A nanobody against RecF from Pseudoalteromonas atlantica

An arginine projecting from a helix lay at the heart of the site, with acidic and hydrophobic side chains of the starting nanobody gathered around it. It belonged to the target, the DNA replication and repair protein RecF from Pseudoalteromonas atlantica. All structures and outcomes described here were model predictions, and none came from an experiment.

Target sequence: MKLDSVQIRNLRNLQHVTFKPSHGVNFILGINGSGKSSILEAIHYLGFGRSFRTSKHKNVIQNEQESFTVFCECLEDSTTQRLGLSRSINDTVSVSINGIKGNKVSDLVSLLPVQIFTPQSSDILLGAPKLRRKYIDWCLFHVEHSFLTCSNAYSRLLKHNNALCRKQQVGYANPQRVYWTDLLAQYGSELTEFRNAMMTRLIPLITSNLAQFLPEFCVEISYYRGWEKGLELNEALTKSADRDYKNGYISVGPHKADVRFKISGKPAQEVLSRGQLRMLVAALQLATTQCLMSYTQKTCIFLLDDVGAELDAAKREVFIDRLLESNTQLFVTAIEEHQLEFIDKYQNKKMFHVEHGQVREES

Starting nanobody: EVQLVESGGGLVQPGRSLTLSCAASGFTFSEYDYSWYRQAPGKQRELVALIYGDSTLYADSVKGRFTISRDNAKNSIYLQMNSLRPEDTALYYCAAETVDWFSGTESTDYWGQGTQVTVSS

Here is the predicted structure of the unmutated complex.
Amino acid sequence: MKLDSVQIRNLRNLQHVTFKPSHGVNFILGINGSGKSSILEAIHYLGFGRSFRTSKHKNVIQNEQESFTVFCECLEDSTTQRLGLSRSINDTVSVSINGIKGNKVSDLVSLLPVQIFTPQSSDILLGAPKLRRKYIDWCLFHVEHSFLTCSNAYSRLLKHNNALCRKQQVGYANPQRVYWTDLLAQYGSELTEFRNAMMTRLIPLITSNLAQFLPEFCVEISYYRGWEKGLELNEALTKSADRDYKNGYISVGPHKADVRFKISGKPAQEVLSRGQLRMLVAALQLATTQCLMSYTQKTCIFLLDDVGAELDAAKREVFIDRLLESNTQLFVTAIEEHQLEFIDKYQNKKMFHVEHGQVREES
Amino acid sequence: EVQLVESGGGLVQPGRSLTLSCAASGFTFSEYDYSWYRQAPGKQRELVALIYGDSTLYADSVKGRFTISRDNAKNSIYLQMNSLRPEDTALYYCAAETVDWFSGTESTDYWGQGTQVTVSS
């Protein structure tokens, strides 16, 4: 879906903001502290149910207000939808879809594929394997109908099986232990099949994008499923059982999976500079955007926060061009217009100026 | 504050039925997945049933006899227990948990105080 209108109320310094974005690219200009990142945060909240800037919802609510609200009107295939999210100080969340309340946040999030590129996006590469699993799983969430149900079942079963390991560690055996471990293996195998299929789609796209963003490197991309090659998951769980019971947790399975990036046999994060890591992340996020469009024909909303600080001018233009080719609606923040010298070539664009939490469209 | 309050327990004869209820408050009900656990005297707490999205999962010992459900309008979770057996005698707990939609994320557990079910002649 592409956003036709956005209304933001009581979000940080944005008391009441309404604007009508272009379906193409939207440039949001303002000094630090003006509210430009808060506009991206509002859109991000519609697509993730949480902020990219803080884990604490109270920090997002405007001072002395009880809640914030984000509304939008969206167009997909000539059909207009009205979407809203409100979150209160006491953590009550209200989701509205076409005037109907009581929806789950996951219902809203599934309608609006949103991605964000920020100064912190390099954490996908520098951080723990959990962040790389989230990268794959974002794409699976939007592409695979059954993924969420499978992933949730696996997570619940993993928690239960870990509790059984801890109880056996202190001498309490559960007579249904094999039943629960077999269920864990069943859902873990299904989750791994989803992830293997997704990586098969993503690797060629990432590789193609890297030829453009990092042509001087040959980045080897591999997926570690979380257990020994040549075993079924139930066999791996049986093999590790004595160790898992002694240690009090399940040590094998898709919760131990990772995506590995290597250059000449070394981890890419040990070879690449900070700027080169940002190019690798750009290649990764472009790949998921391309996969989403190719497989589902869904429009991605893509947020580029502080693009002038993160990418050099040539790379900014290439990245934006590639995203627009994937039927993406772009929102790009910058401090000064000259950081966007290439923007005159885009016909489907809008410029917005943000000052003191107020938004003005430039004609 | 999050609260889960179980009710509907009691004394019942083998082969009969009971419905347990769990009333939830202090959070957005639809954002959580729900489960029933039980703890028999001298035994460890065990998972009985789980409801997540539109899907359910049951312990082998209760499959075909117990049904978990939820009513979003009443912020309530239910456990329908049919064909009760003496081994179903336990303190039954309701639990609520959140999970990140994109996998593998920390969850927060909330527990009720429990309701006693006793199945005897």
């Amino acid at each position: 879906m592409k956003l036709d209108s956005v209304q933001i109320r009581n979000l940080r310094n944005l008391q009441h903001v309404t604007f009508k974005p272009s379906h193409g690219v939207n440039f949001i200009l303002g000094i630090n502290g003006s509210g430009k990142s808060s506009i991206l945060e509002a859109i991000h909240y519609l697509g993730f149910g949480r902020s990219f800037r803080t884990s604490k919802h109270k920090n997002v609510i405007q001072n002395e207000q009880e809640s914030f609200t984000v509304f939008c009107e969206c167009l997909e295939d000539s059909t207009t939808q009205r979407l809203g999210l409100s979150r209160s100080i006491n953590d009550t969340v209200s989701v509205s879809i076409n005037g109907i309340k009581g929806n789950k946040v996951s219902d809203l999030v599934s309608l609006l594929p949103v991605q964000i590129f920020t100064p912190q996006s390099s954490d996908i590469l520098l951080g723990a394997p959990k962040l790389r699993r989230k990268y794959i799983d974002w794409c699976l969430f939007h592409v695979e109908h059954s993924f969420l149900t499978c992933s949730n079942a696996y997570s619940r079963l993993l928690k239960h099986n870990n509790a059984l390991c801890r109880k056996q560690q202190v001498g309490y055996a559960n007579p249904q232990r094999v039943y629960w471990t077999d269920l864990l293996a069943q859902y873990g195998s299904e989750l791994t099949e989803f992830r293997n299929a997704m990586m098969t789609r993503l690797i060629p796209l990432i590789t193609s994008n890297l030829a453009q963003f990092l042509p001087e490197f040959c980045v080897e991309i591999s997926y570690y499923r979380g257990w020994e090659k040549g075993l079924e998951l139930n066999e791996a769980l049986t093999k590790s059982a004595d160790r898992d019971y002694k240690n009090g947790y399940i040590s094998v399975g898709p919760h131990k999976a990772d995506v590995r990036f290597k250059i000449s046999g070394k981890p890419a994060q040990e070879v690449l500079s900070r700027g080169q890591l940002r190019m690798l992340v750009a290649a990764l996020q472009l790949a998921t955007t391309q996969c989403l469009m190719s497989y589902t024909q869904k429009t991605c909303i893509f947020l580029l926060d502080d693009v002038g600080a993160e990418l050099d001018a040539a790379k900014r233009e290439v990245f934006i061009d590639r995203l627009l080719e994937s039927n993406t609606q772009l929102f790009v923040t910058a401090i000064e217009e000259h950081q966007l010298e290439f923007i005159d070539k885009y016909q489907n664009k809008k410029m917005f100026h943000v000052e003191h939490g107020q938004v003005r469209e430039e004609s | 504050e999050v609260q889960l309050v179980e009710s509907g327990g009691g004394l019942v004869q083998p082969g009969r039925s009971l419905t347990l209820s769990c009333a939830a408050s202090g959070f957005t009900f639809s954002e959580y997945d729900y489960s029933w656990y039980r703890q028999a005297p001298g035994k460890q707490r065990e998972l009985v049933a789980l409801i997540y999205g539109d899907s359910t999962l049951y312990a082998d010992s209760v499959k075909g006899r117990f049904t978990i459900s939820r009513d979003n309008a009443k912020n309530s979770i239910y456990l329908q227990m049919n064909s009760l057996r003496p081994e179903d005698t336990a303190l039954y707990y309701c639990a609520a948990e959140t999970v990140d939609w994109f996998s593998g994320t920390e969850s927060t557990d909330y527990w009720g105080q429990g309701t006693q079910v006793t199945v005897s002649s």

Residues were numbered sequentially along each chain, without an antibody numbering scheme. The target's arginine, Arg156, met the binder's Asp33, Leu50, Glu97 and Val99. In CDR3, Trp101 and Phe102 lay against a hydrophobic target patch that included Phe48, Val109, Trp138 and Phe141, while CDR2 and the framework covered the area around the target's Trp180. Each round was compared with the baseline, the best design up to that point.

Round 1 combined L50M and D54G in CDR2 with V99I in CDR3. Leu50 and Val99 had both rested against the target's Arg156, and Asp54 had no lasting contact. The set was predicted to be harmless but no better, so the baseline stood. Met50 stayed on Arg156, and Ile99 extended to the target's Asn152 and Ser155, while the binder's Glu97 lost a backbone hydrogen bond to the arginine. Wider contact alone was apparently not enough.

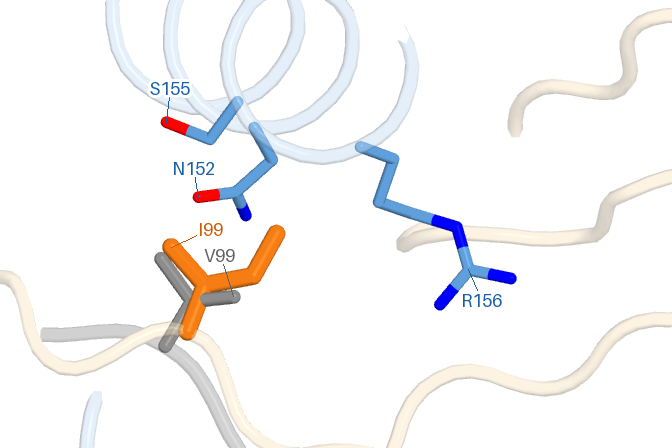
V99I is shown beside the target's Asn152, Ser155 and Arg156, with the old side chain gray, the new one orange and target residues blue. Dashes in these pictures mark polar contacts in a single prediction; the text goes by what most predictions agree on, which may be fewer bonds.

Round 2 made the single CDR3 substitution T98E, where the threonine had only grazed the target's Arg156. The design ranked about level and was set aside. Glu98 formed a salt bridge with the target's Arg50 and a backbone hydrogen bond to Arg156, but its neighbor Glu97 gave up the equivalent bond. The exchanges may have cancelled out.

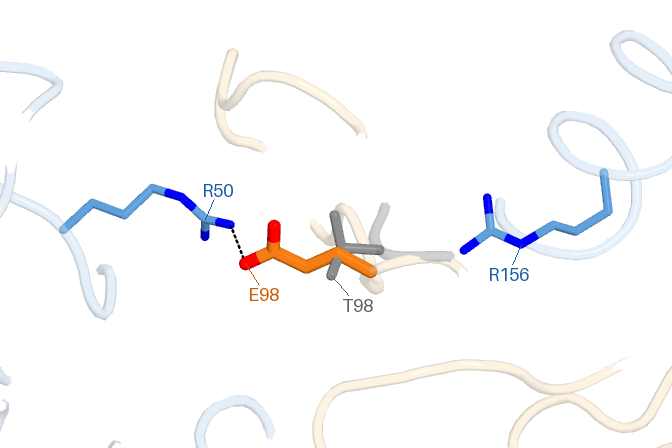
T98E is shown with the target's Arg50 and Arg156.

Round 3 paired L50F with D54G, replacing the leucine on the target's Arg156 and an aspartate without a steady partner. It came out ahead in the prediction and became the baseline. Phe50 lay against Arg156, which gained a hydrogen bond from the binder's Ser35 and lost its salt bridge with the binder's Asp33. An aromatic ring suits arginine's flat, positively charged end, which may explain the gain, although this round did not separate the two substitutions.

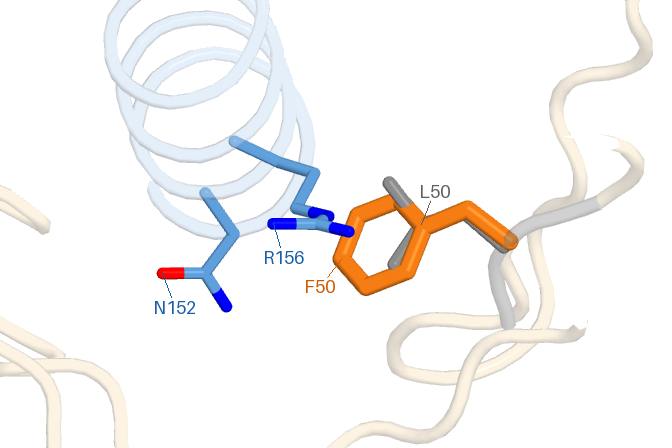
L50F is shown with the target's Asn152 and Arg156.

Round 4 tried F50L with S103Q. Phe50 had covered the target's Arg156, and Ser103 in CDR3 had made a backbone hydrogen bond to the target's Ser151. The result was a slight predicted loss, and neither was kept. Gln103 touched the target's Arg50 and hydrogen-bonded to Lys134. Leu50 still reached Arg156, but the bond from the binder's Ser35 disappeared. The glutamine's contacts perhaps fell short of repaying the loss of the ring.

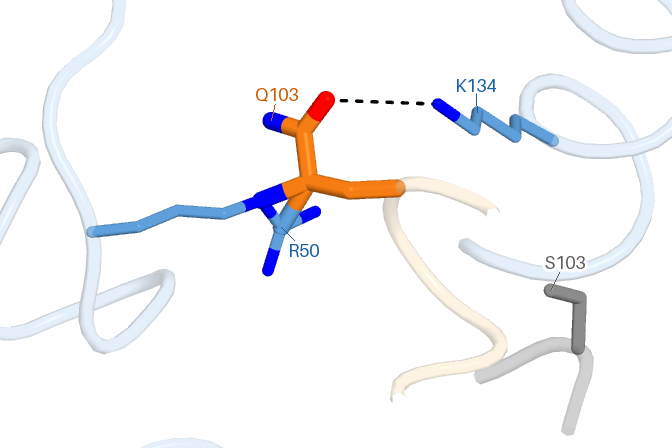
S103Q is shown near the target's Arg50 and Lys134, with the old binder superimposed on the new pose.

Round 5 tested F50M alone, exchanging the ring on the target's Arg156 for a flexible side chain. It ranked far worse and was dropped. The binder could not be placed with confidence, so no contacts were available to explain the result, but phenylalanine was clearly preferred to methionine here. Round 1 had tolerated Met50 in a design that differed from this one only by Ile99, suggesting that the cost depended on the surrounding residues.

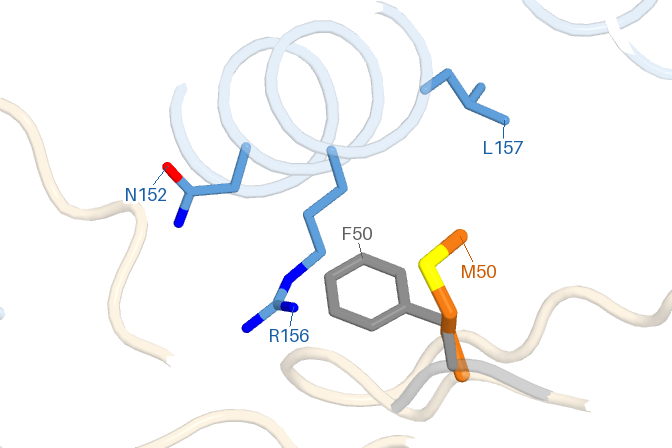
F50M is shown with the target's Asn152, Arg156 and Leu157.

Round 6 joined F27R in CDR1 to F50M. Phe27 had made no consistent contact with the target, whereas Phe50 had lain on its Arg156. This design came out far behind in the prediction, leaving the baseline in place. Again no reliable binding geometry emerged. Since F50M had produced a large loss by itself, little could be concluded about Arg27 except that it provided no rescue.

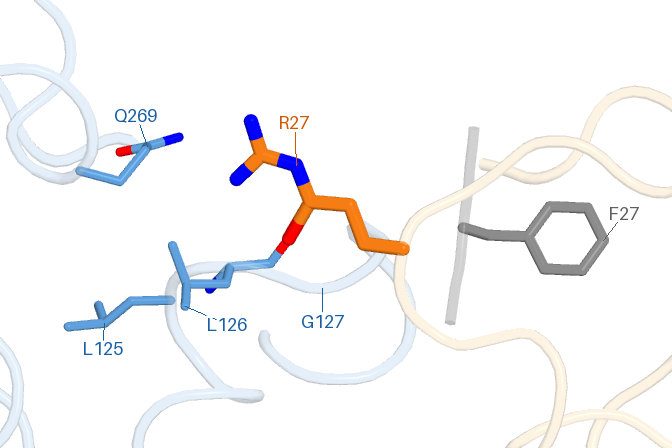
F27R is shown with the target's Leu125, Leu126, Gly127 and Gln269, the old binder overlaid on the new pose.

Round 7 introduced S30N in CDR1 with V99I and E106V in CDR3. Ser30 had brushed the target loop from Gly102 to Lys104, Val99 had touched the target's Asn152, and Glu106 had formed a salt bridge with its Lys130. A large predicted gain followed, and all three entered the baseline. Asn30 remained peripheral and Ile99 stayed on Asn152, but Val106 settled against the target's Ser155, Arg156 and Lys159. Elsewhere, the binder's Asp33 paired with the target's Lys104, and the framework gained backbone hydrogen bonds to the target's Gln176. Valine's fit against the nonpolar stems of arginine and lysine was a plausible cause, though no substitution could take sole credit.

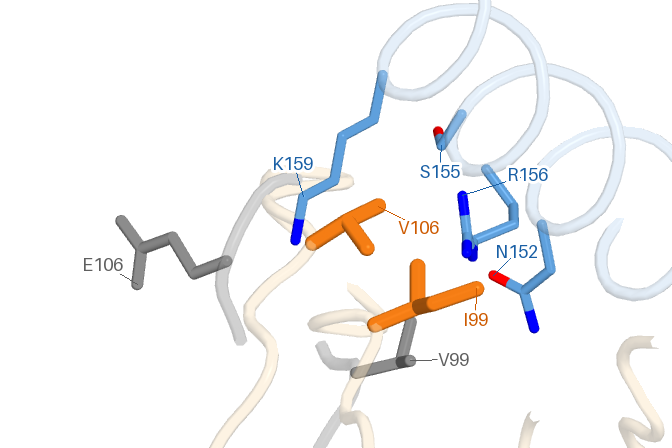
E106V and V99I are shown with the target's Asn152, Ser155, Arg156 and Lys159, the old binder superimposed on the new pose.

Round 8 placed two acids in CDR3, T105E and T108D. Thr105 had lacked a regular partner, and Thr108 had hydrogen-bonded to the target's Lys159. The ranking hardly moved, and the baseline stayed. Glu105 only skimmed the target's Lys130, and Asp108 held no steady contact. Neither acid formed a salt bridge, and the threonine's hydrogen bond seemed dispensable.

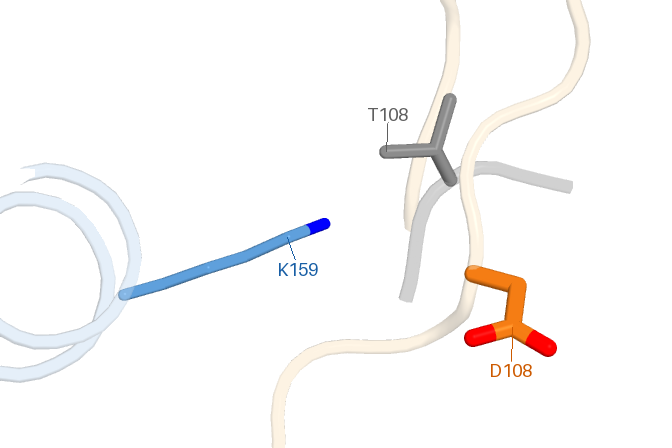
T108D is shown with the target's Lys159.

Round 9 combined G54D with T108M. Gly54 had no stable contact, while Thr108 had its hydrogen bond to the target's Lys159. The pair was neither superior nor inferior by the score and was not adopted. Met108 lay along Lys159, apparently trading a polar contact for comparable packing. Asp54 found no partner, which hinted that position 54 had mattered little in round 3.

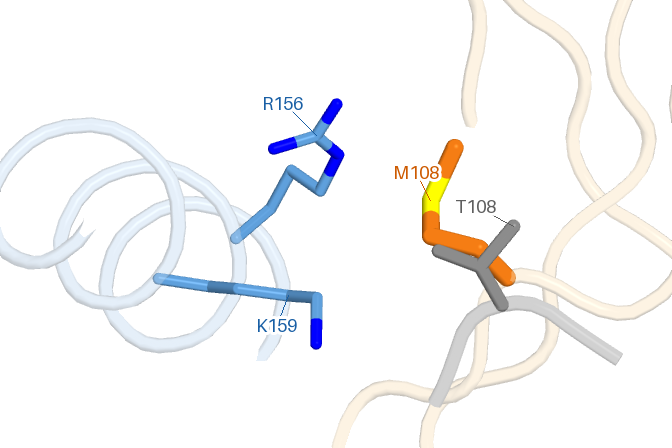
T108M is shown with the target's Arg156 and Lys159.

Round 10 tried S103T with T108D. Ser103 had been in faint contact with the target's Arg50 and Lys134, and Thr108 had bonded to its Lys159. The prediction was essentially unchanged, as was the baseline. Thr103 leaned on Lys134, Asp108 again found no partner, and the binder's Asp33 lost its salt bridge to the target's Lys104. Small gains and losses may have balanced.

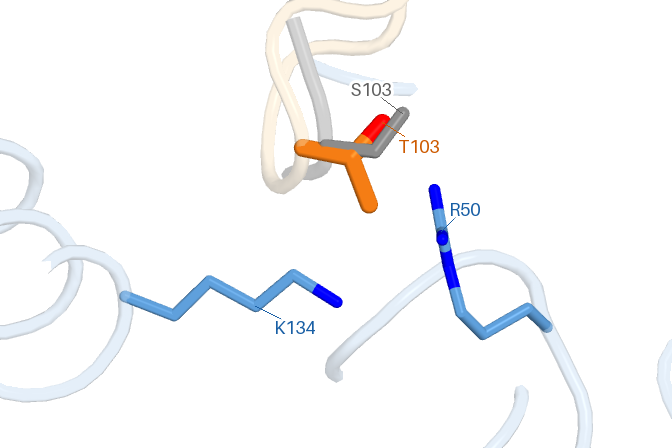
S103T is shown with the target's Arg50 and Lys134.

Round 11 made F102Y, T105E and V106T. Phe102 had nestled against the target's Phe48, Arg50 and Lys134, and Val106 against its Ser155, Arg156 and Lys159, while Thr105 had no steady contact. Together they were predicted to be harmless, with no gain to carry forward. Tyr102 kept the same neighbors, Glu105 grazed the target's Lys130, and Thr106 retained only Ser155. A small branched residue at 106 thus seemed adequate even without valine's full set of contacts.

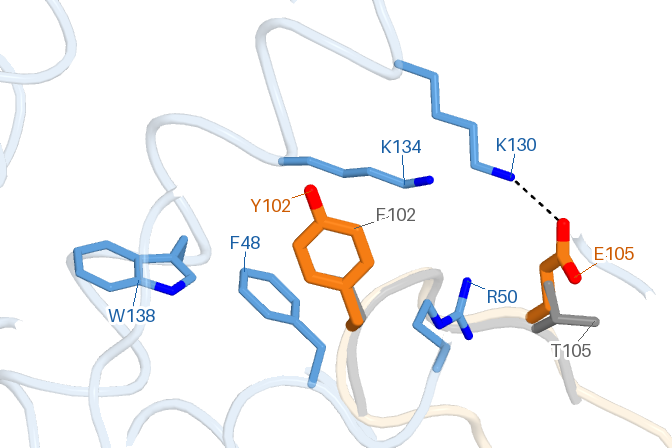
F102Y and T105E are shown with the target's Phe48, Arg50, Lys130, Lys134 and Trp138.

Round 12 brought together F50L, T105R and V106E. Phe50 and Val106 had both touched the target's Arg156, the valine also reaching Ser155 and Lys159, and Thr105 had been unengaged. The design was far inferior by the score and was discarded. The binder shifted, bringing Arg105 into a salt bridge with the target's Asp91 but also near its like-charged Arg87. Leu50 remained on Arg156, while Glu106 had no lasting contact. Undoing parts of two earlier gains probably contributed, but the effect of Arg105 could not be separated out.

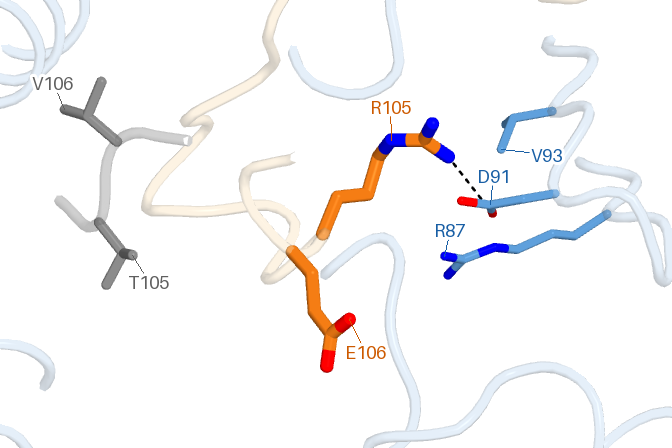
V106E and T105R are shown with the target's Arg87, Asp91 and Val93, the old binder overlaid on the new pose.

Round 13 paired S103T with T108M. Ser103 had lightly touched the target's Arg50 and Lys134, and Thr108 had hydrogen-bonded to its Lys159. This version ranked slightly better and became the baseline. Thr103 rested on Lys134 and Met108 on Lys159, and the binder's Trp101 gained contact with the target's Ser106. Each substitution had appeared in a neutral round with a different partner, so two modest packing benefits may have added up.

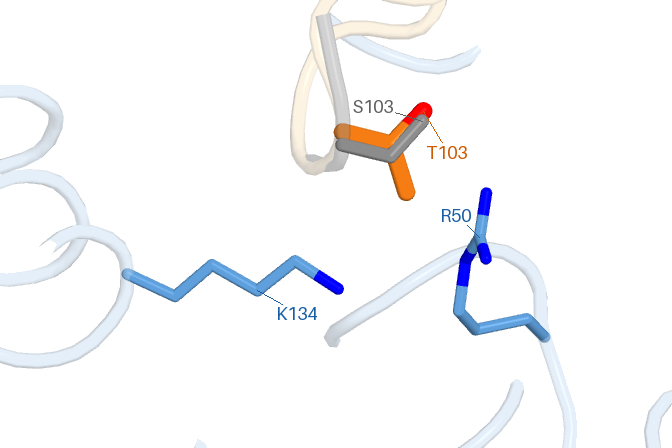
S103T is shown beside the target's Arg50 and Lys134.

Round 14 tested E31L in CDR1. Glu31 had made only glancing contact with the target strand from Val93 to Val95 and the loop from Gly102 to Lys104. The design came out about even and was not retained. Leu31 pressed against the target's Asn103 and Lys104, but contacts faded elsewhere, including that of the binder's Thr28 with Gly102, possibly offsetting any benefit.

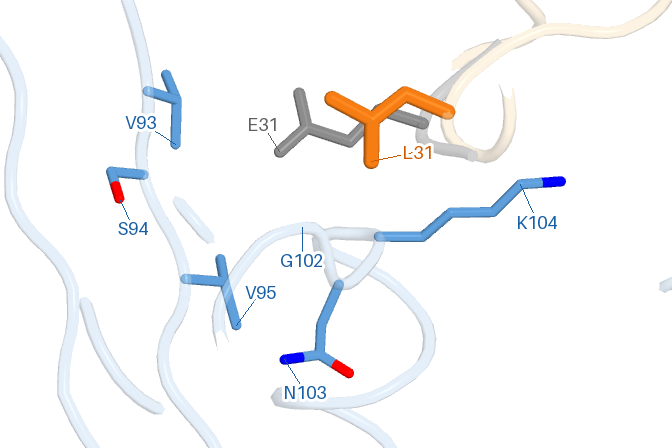
E31L is shown with the target's Val93, Ser94, Val95, Gly102, Asn103 and Lys104.

The best design overall came from round 13 and carried S30N, L50F, D54G, V99I, S103T, E106V and T108M. It ranked far better than the start, and its interface was predicted with confidence.

Final nanobody: EVQLVESGGGLVQPGRSLTLSCAASGFTFNEYDYSWYRQAPGKQRELVAFIYGGSTLYADSVKGRFTISRDNAKNSIYLQMNSLRPEDTALYYCAAETIDWFTGTVSMDYWGQGTQVTVSS

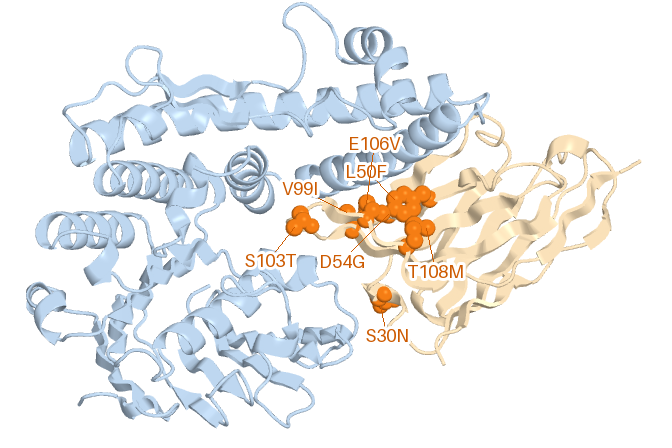
The whole final complex is shown with the target pale blue, the binder pale orange and side chains that differ from the start as orange spheres.

The predictions favored a binder that enclosed the target's Arg156, with phenylalanine at 50, a small branched residue such as valine or threonine at 106, and polar contacts from Tyr37 and Glu97. Aromatic residues at 101 and 102 covered the patch around the target's Phe48, with tyrosine tolerated at 102. The binder's Leu47, Tyr52, Leu57 and Ala59 supplied further packing, although they, like Tyr37, Glu97 and Trp101, were never varied. Threonine at 103 and methionine at 108, both lying against target lysines, together offered a small advantage.

The predictions argued most directly against replacing Phe50 with methionine. Leucine at 50 and glutamate at 106 also looked unfavorable, on evidence from combined substitutions. Despite the site's many basic residues, no round that added an acid improved the ranking, and the favored designs instead laid uncharged side chains along the target's arginines and lysines.